The target was a phage protein from the Terrabacteria group.

Target sequence: MLTLIKLKEDEQVIIYEYIPEDDISNGKGSVTFNKKDAEVIDFSLSEIENEEYFMLYRNKSFSVVRDFIEKQEFPENYKIAWY

Starting minibinder sequence: MSEEKLKKEFEYYFVLLSYLKEEAKKLKKKYENSKNEELKKLIDDIIFYYETDVKILKKQFKKNPAEAKKALKLLKKIVFEFYFYLKILRRRLQ

The predicted pose of the binder on its target:
């Protein structure tokens, strides 16, 4: 379970916050993309991902936001369930 | 750890990551005609993660010693994760 929340959008940049397992106590992460070339400018891992072997939530957020850029559709909120 | 050892360790893990990227590219070419779109997207995503991490980690490593130590810790995590993804992908080829 993962929720993305749009924090900022302008002509050049899109920023999403992600919430692992929809539980703020896991720490929020963020991903920042350049909208022109769909490259990542920066990211901040959630607190739980610093303790895990895998950046599962960051990586899923990367994949989803890349899809947003491809479709040019940037929802305010987006929920992902993959169990 | 001295700055010299930190640089050598970073370079070692970066070489490993570059090797893993080349292996992923071979899998991408092998799978390019596959009907399994989900697997092709996974391969593309993994290569994208690598390219992103390389750029960001190189910048972070050059900032200062504290950021360089954080970048090395993240680099080791990325190498482990990428190796695991490749194992999964290779099994699906079998």
């Amino acid at each position: 379970m993962l929720t993305l929340i749009k924090l900022k959008e302008d002509e050049q940049v899109i920023i999403y916050e992600y919430i692992p397992e929809d539980d703020i106590s896991n720490g929020k992460g963020s991903v920042t993309f350049n909208k022109k070339d769909a490259e990542v400018i920066d990211f901040s891992l959630s607190e739980i991902e610093n303790e895990e072997y895998f950046m599962l939530y960051r990586n899923k957020s990367f994949s989803v936001v890349r899809d947003f850029i491809e479709k040019q559709e940037f929802p305010e909120n987006y929920k992902i369930a993959w169990y | 750890m001295s700055e010299e050892k930190l640089k050598k360790e970073f370079e070692y893990y970066f070489v490993l990551l570059s090797y893993l990227k080349e292996e992923a590219k071979k899998l991408k070419k092998k799978y390019e005609n596959s009907k399994n779109e989900e697997l092709k997207k996974l391969i593309d995503d993994i290569i994208f993660y690598y390219e992103t991490d390389v750029k960001i980690l190189k910048k972070q490593f050059k900032k200062n010693p504290a950021e360089a130590k954080k970048a090395l810790k993240l680099l080791k995590k990325i190498v482990f994760e990428f190796y695991f993804y490749l194992k999964i992908l290779r099994r699906r080829l079998q």

All structures and outcomes were computed rather than measured, with each effect judged by comparing predicted interfaces.

## Mutant 1: L74E/E81D

In binder helix 3, Leu74 rested against target Phe43, while Glu81 touched target Phe54 and hydrogen-bonded to Asn59 and the Met55 backbone. The mutant ranked far worse, so the starting sequence remained the working design. It could not be placed reliably on the target. A charge beside Phe43 or the shorter reach of aspartate may have been responsible.

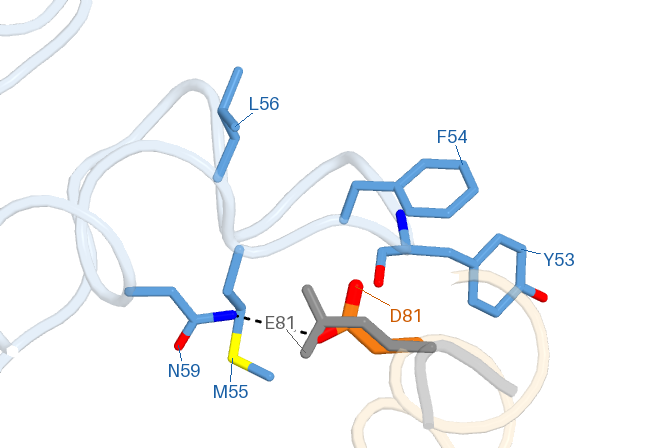
E81D near target Phe54, Met55 and Asn59, with the old side chain gray, the new one orange and target residues blue. These views use one predicted model apiece and draw its polar contacts as dashes; the text counts only contacts that most of the models share.

## Mutant 2: I78A

Ile78, in binder helix 3, leaned on target Met55. Alanine came out ahead in the prediction and entered the working design. It only grazed Met55, but binder Leu74 now reached target Leu45, suggesting that less bulk let the helix settle more favorably.

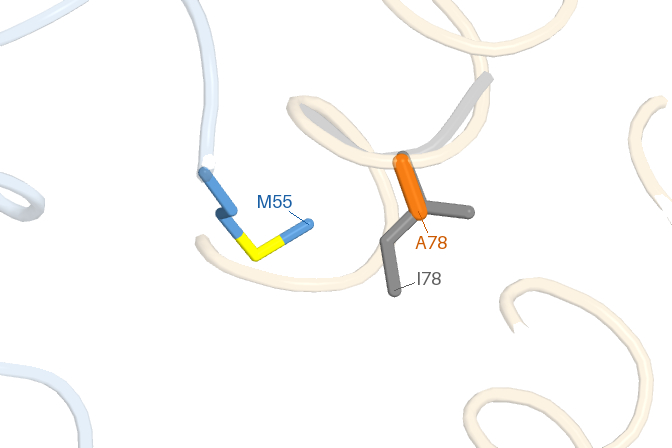
I78A beside target Met55.

## Mutant 3: I56Q/E81K/Y85F

Binder Ile56, in helix 2, touched target Val40 and Phe43. Binder Glu81 hydrogen-bonded to target Met55 and Asn59, and binder Tyr85 brushed target Leu56 and Asn59. This combination fell far behind. The binder shifted: Gln56 kept only target Phe43, Lys81 lay against target Tyr53, and Phe85 had no stable partner. Losing the glutamate's hydrogen bonds was a plausible cause, though not an isolated one.

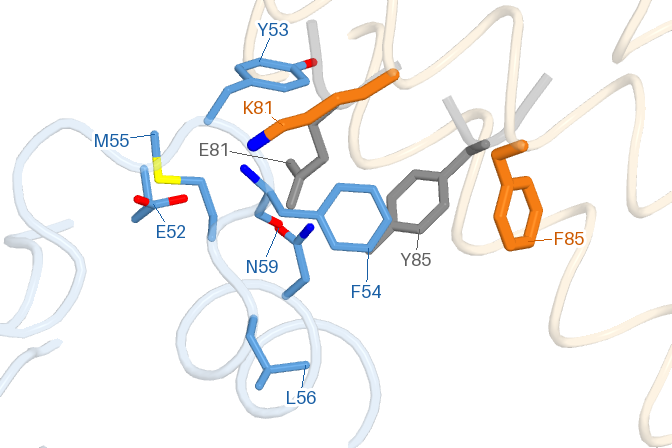
E81K/Y85F near target Tyr53, Met55, Leu56 and Asn59.

## Mutant 4: Y49I/L74I

Tyr49, in binder helix 2, contacted target Asn59 and Phe62, hydrogen-bonding to Ser63 and the Asn59 backbone. Binder Leu74 touched target Phe43 and Leu45. The pair ranked better and was carried forward. Ile49 still met Asn59 and Phe62, without hydrogen bonds, and Ile74 added target Met55. Binder Lys77 gained a bond to the target Asn50 backbone, while binder Phe48 lost Phe62. A better nonpolar fit may have outweighed the losses.

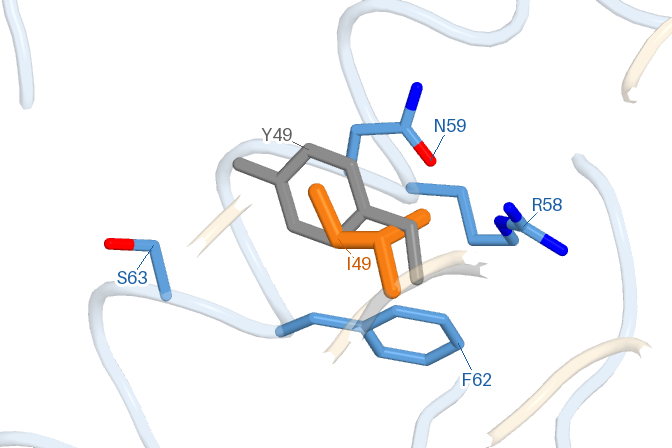
Y49I beside target Asn59, Phe62 and Ser63.

## Mutant 5: D53R/K73R

Binder Asp53 formed a salt bridge with target Arg58, and binder Lys73 hydrogen-bonded to the target Asn50 backbone. The prediction put this mutant far behind the working design. No dependable binding arrangement emerged. Arg53 probably replaced attraction to Arg58 with repulsion, although K73R could also have contributed.

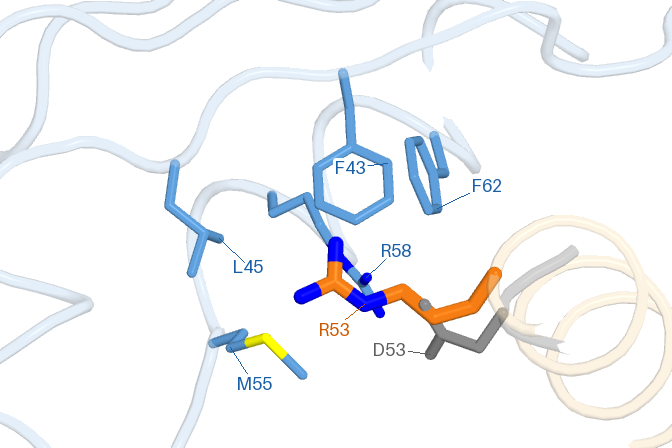
D53R laid onto the earlier design's pose, near target Phe43, Arg58 and Phe62.

## Mutant 6: I74L/F80T/Y85N

Binder Ile74 sat against target Phe43, Leu45 and Met55. Binder Phe80 met target Tyr53 and Phe54, and binder Tyr85 also touched Phe54. Together the substitutions ranked worse. Leu74 lost Met55, Thr80 only skimmed Phe54, and Asn85 made no lasting contact, so thinner nonpolar coverage by helix 3 was the likely cost.

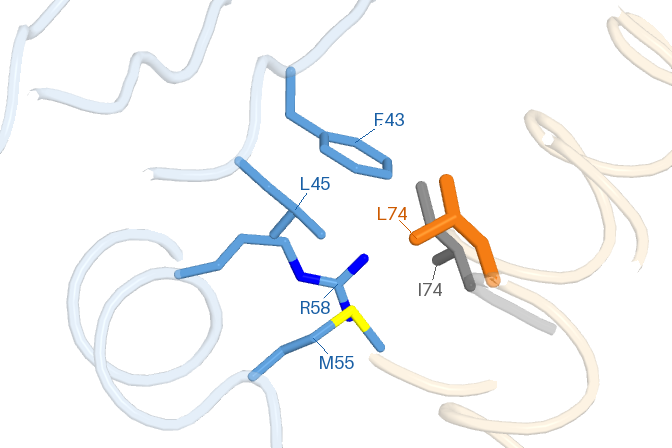
I74L among target Phe43, Leu45 and Met55.

## Mutant 7: K26A/K77M

Lys26, in binder helix 1, had no regular target partner. Binder Lys77 hydrogen-bonded to the target backbone at Glu49, Asn50 and Glu52 and lay along Asn50 and Met55. The mutant came out behind. Ala26 stayed uninvolved, and Met77 retained only Met55. The loss probably reflected removal of the lysine ammonium group, which suits the backbone carbonyls of this target loop.

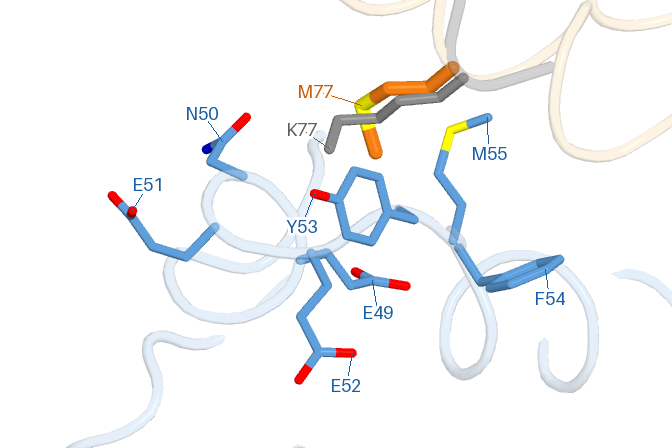
K77M beside the target loop from Glu49 to Met55.

## Mutant 8: I56L/F80V

Binder Ile56 touched target Val40, Asp42 and Phe43, and binder Phe80 covered target Tyr53 and Phe54. The ranking was essentially unchanged, and the working design stood. Leu56 exchanged Asp42 for target Ile41, Val80 scarcely reached Phe54, and binder Lys77 lost its bond to target Asn50. Either both substitutions were tolerated or their effects cancelled.

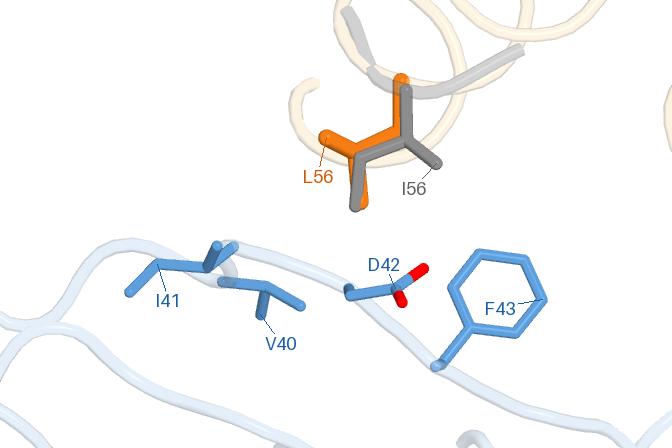
I56L against target Val40, Ile41, Asp42 and Phe43.

## Mutant 9: T52F

Thr52, in binder helix 2, nestled against target Val40 and Phe62. Phenylalanine ranked far worse. The ring kept those partners and added target Phe43, but binder Ile56 lost both Val40 and Phe43. The larger side chain apparently crowded its neighbor off the target strand.

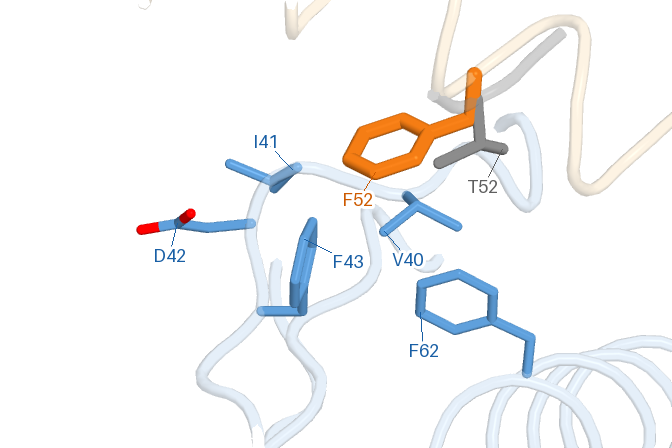
T52F near target Val40, Phe43 and Phe62.

## Mutant 10: L89V

Leu89, late in binder helix 3, had no consistent contact with the target. The mutant came out about level and was not kept. Valine made no such contact either, which probably explained the indifference.

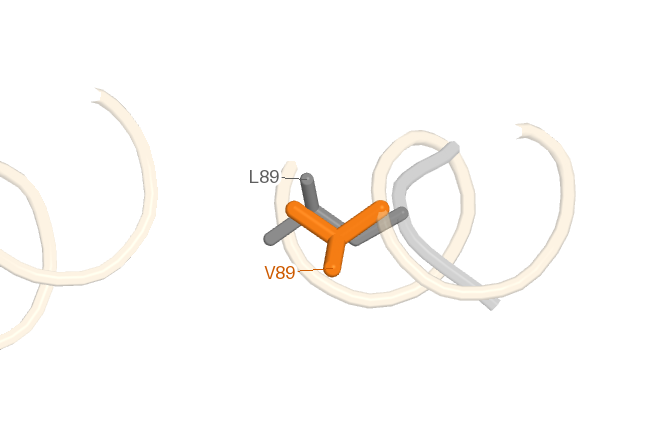
L89V, with no target residue close enough to be drawn.

## Mutant 11: I74E/F80D

Binder Ile74 covered target Phe43, Leu45 and Met55, while binder Phe80 adjoined target Tyr53 and Phe54. This pair landed far behind in the prediction. Glu74 kept only Leu45, and Asp80 hydrogen-bonded to Tyr53 but lost Phe54. Carboxylates are costly to remove from water and likely suited these largely nonpolar surfaces poorly.

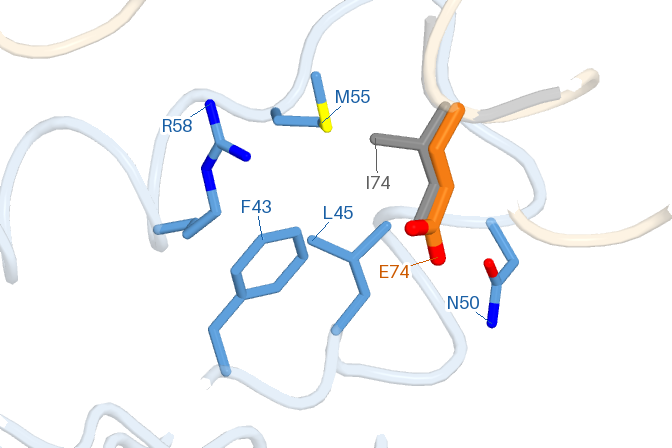
I74E near target Phe43, Leu45 and Met55.

## Mutant 12: F48Y/I56R/L57V

In binder helix 2, Phe48 lay against target Phe33, Val40 and Arg66. Binder Ile56 touched target Val40, Asp42 and Phe43, and binder Leu57 just reached Phe43. The mutant ranked far worse. Its placement was too uncertain to assign contacts. A hydroxyl and a charge entering nonpolar sites may each have hurt.

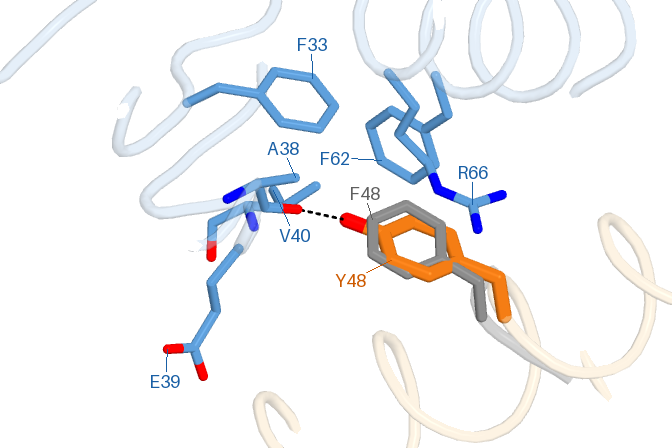
F48Y with target Phe33, Val40, Phe62 and Arg66.

## Mutant 13: F48H/I49H/F80L

Binder Phe48 contacted target Phe33, Val40 and Arg66; binder Ile49 met target Asn59 and Phe62; and binder Phe80 touched target Tyr53 and Phe54. These substitutions came out far behind. His48 kept only Arg66 and Leu80 only Tyr53, although His49 added a hydrogen bond to the Asn59 backbone. Uncovering Phe33 and Val40 plausibly contributed.

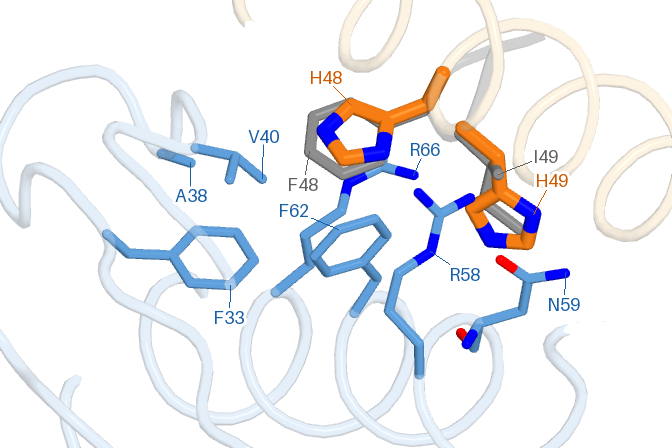
F48H/I49H near target Phe33, Val40, Asn59, Phe62 and Arg66.

## Mutant 14: D45S/I56R

Binder Asp45 hydrogen-bonded to target Ser63 and formed a salt bridge with Arg66, while binder Ile56 rested on target Val40, Asp42 and Phe43. The result ranked worse than the working design. Ser45 kept only Ser63, Arg56 moved to target Ile41 and bonded to its backbone, and binder Lys41 lost its salt bridge to target Asp67. Lost charge pairing and lost nonpolar contact could both have mattered.

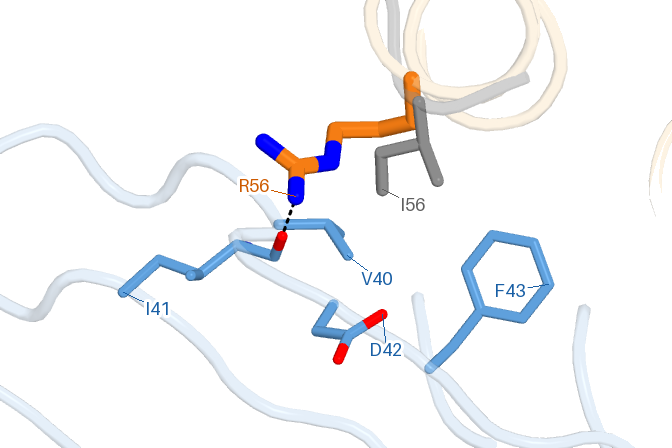
I56R beside target Val40, Ile41, Asp42 and Phe43.

## Mutant 15: K77R/F80L

Binder Lys77 bonded to the target backbone at Glu49, Asn50 and Glu52, and binder Phe80 met target Tyr53 and Phe54. The prediction placed the mutant behind. Arg77 traded Asn50 for the Tyr53 backbone, and Leu80 touched only Phe54. The loop may fit lysine better than the broader arginine, but F80L confounded that reading.

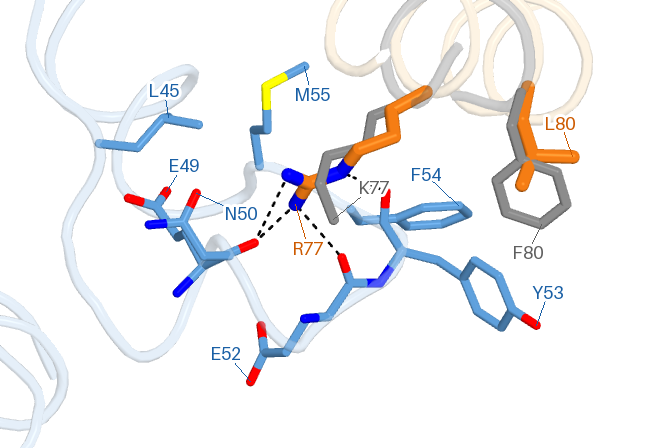
K77R/F80L near target Glu49, Asn50, Glu52, Tyr53 and Phe54.

## Mutant 16: S18K/I56L/F82L

Binder Ser18 (helix 1) and Phe82 (helix 3) lacked stable target contacts, whereas binder Ile56 touched target Val40, Asp42 and Phe43. The mutant came out ahead and became the working design. Leu56 again exchanged Asp42 for target Ile41, and binder Phe48 regained target Phe62. Lys18 and Leu82 stayed off the interface. Since I56L had also appeared in a neutral mutant, the contacts did not clearly explain the gain.

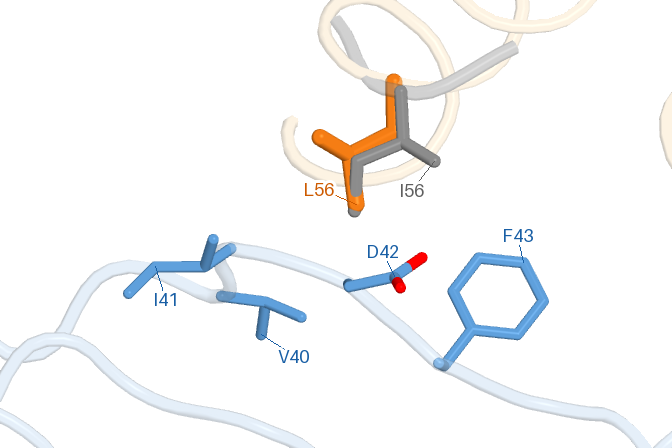
I56L along target Val40, Ile41, Asp42 and Phe43.

## Final design

Mutant 16 was the best overall. It carried S18K/Y49I/I56L/L74I/I78A/F82L and ranked far better than the start, with a confidently predicted interface.

Final sequence: MSEEKLKKEFEYYFVLLKYLKEEAKKLKKKYENSKNEELKKLIDDIIFIYETDVKLLKKQFKKNPAEAKKALKILKKAVFELYFYLKILRRRLQ

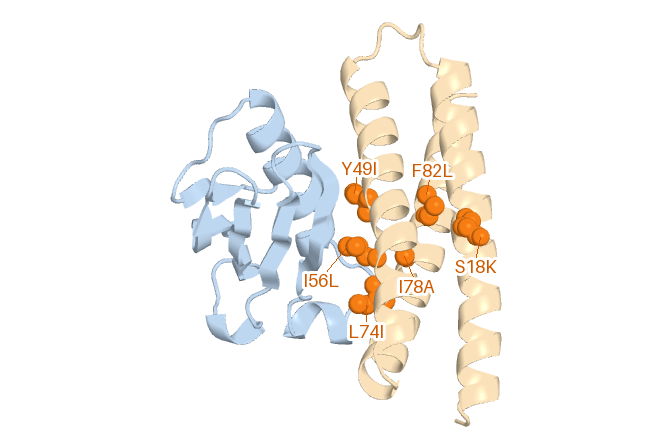
The final complex, with the target pale blue, the binder pale orange and side chains that differ from the start as orange spheres.

## What the predictions favored

On binder helix 2, the predictions favored a largely nonpolar face over target Phe33, Val40, Phe43 and Phe62: phenylalanine at 48, isoleucine at 49, a compact threonine at 52, and leucine or isoleucine at 56. Complementary charges bordered it, with binder Lys41, Asp44, Asp53 and Lys55 pairing with target Asp67, Arg66, Arg58 and Glu39, respectively. Binder Asp45 bonded to target Ser63.

On helix 3, they favored isoleucine at 74 and a small residue at 78 near target Met55, plus Lys77 and Glu81 for hydrogen bonds to the target's loop backbone. Binder Phe80, Phe84 and Tyr85 gathered around target Phe54, though valine at 80 was tolerated alongside I56L.

The clearest thing to avoid was a bulky ring at binder position 52. Acids at 74 or 80, more polar residues at 48 or 56, charge reversal at 53, and replacements of Lys77 or Glu81 also ranked worse, but were seen only in combination with other substitutions.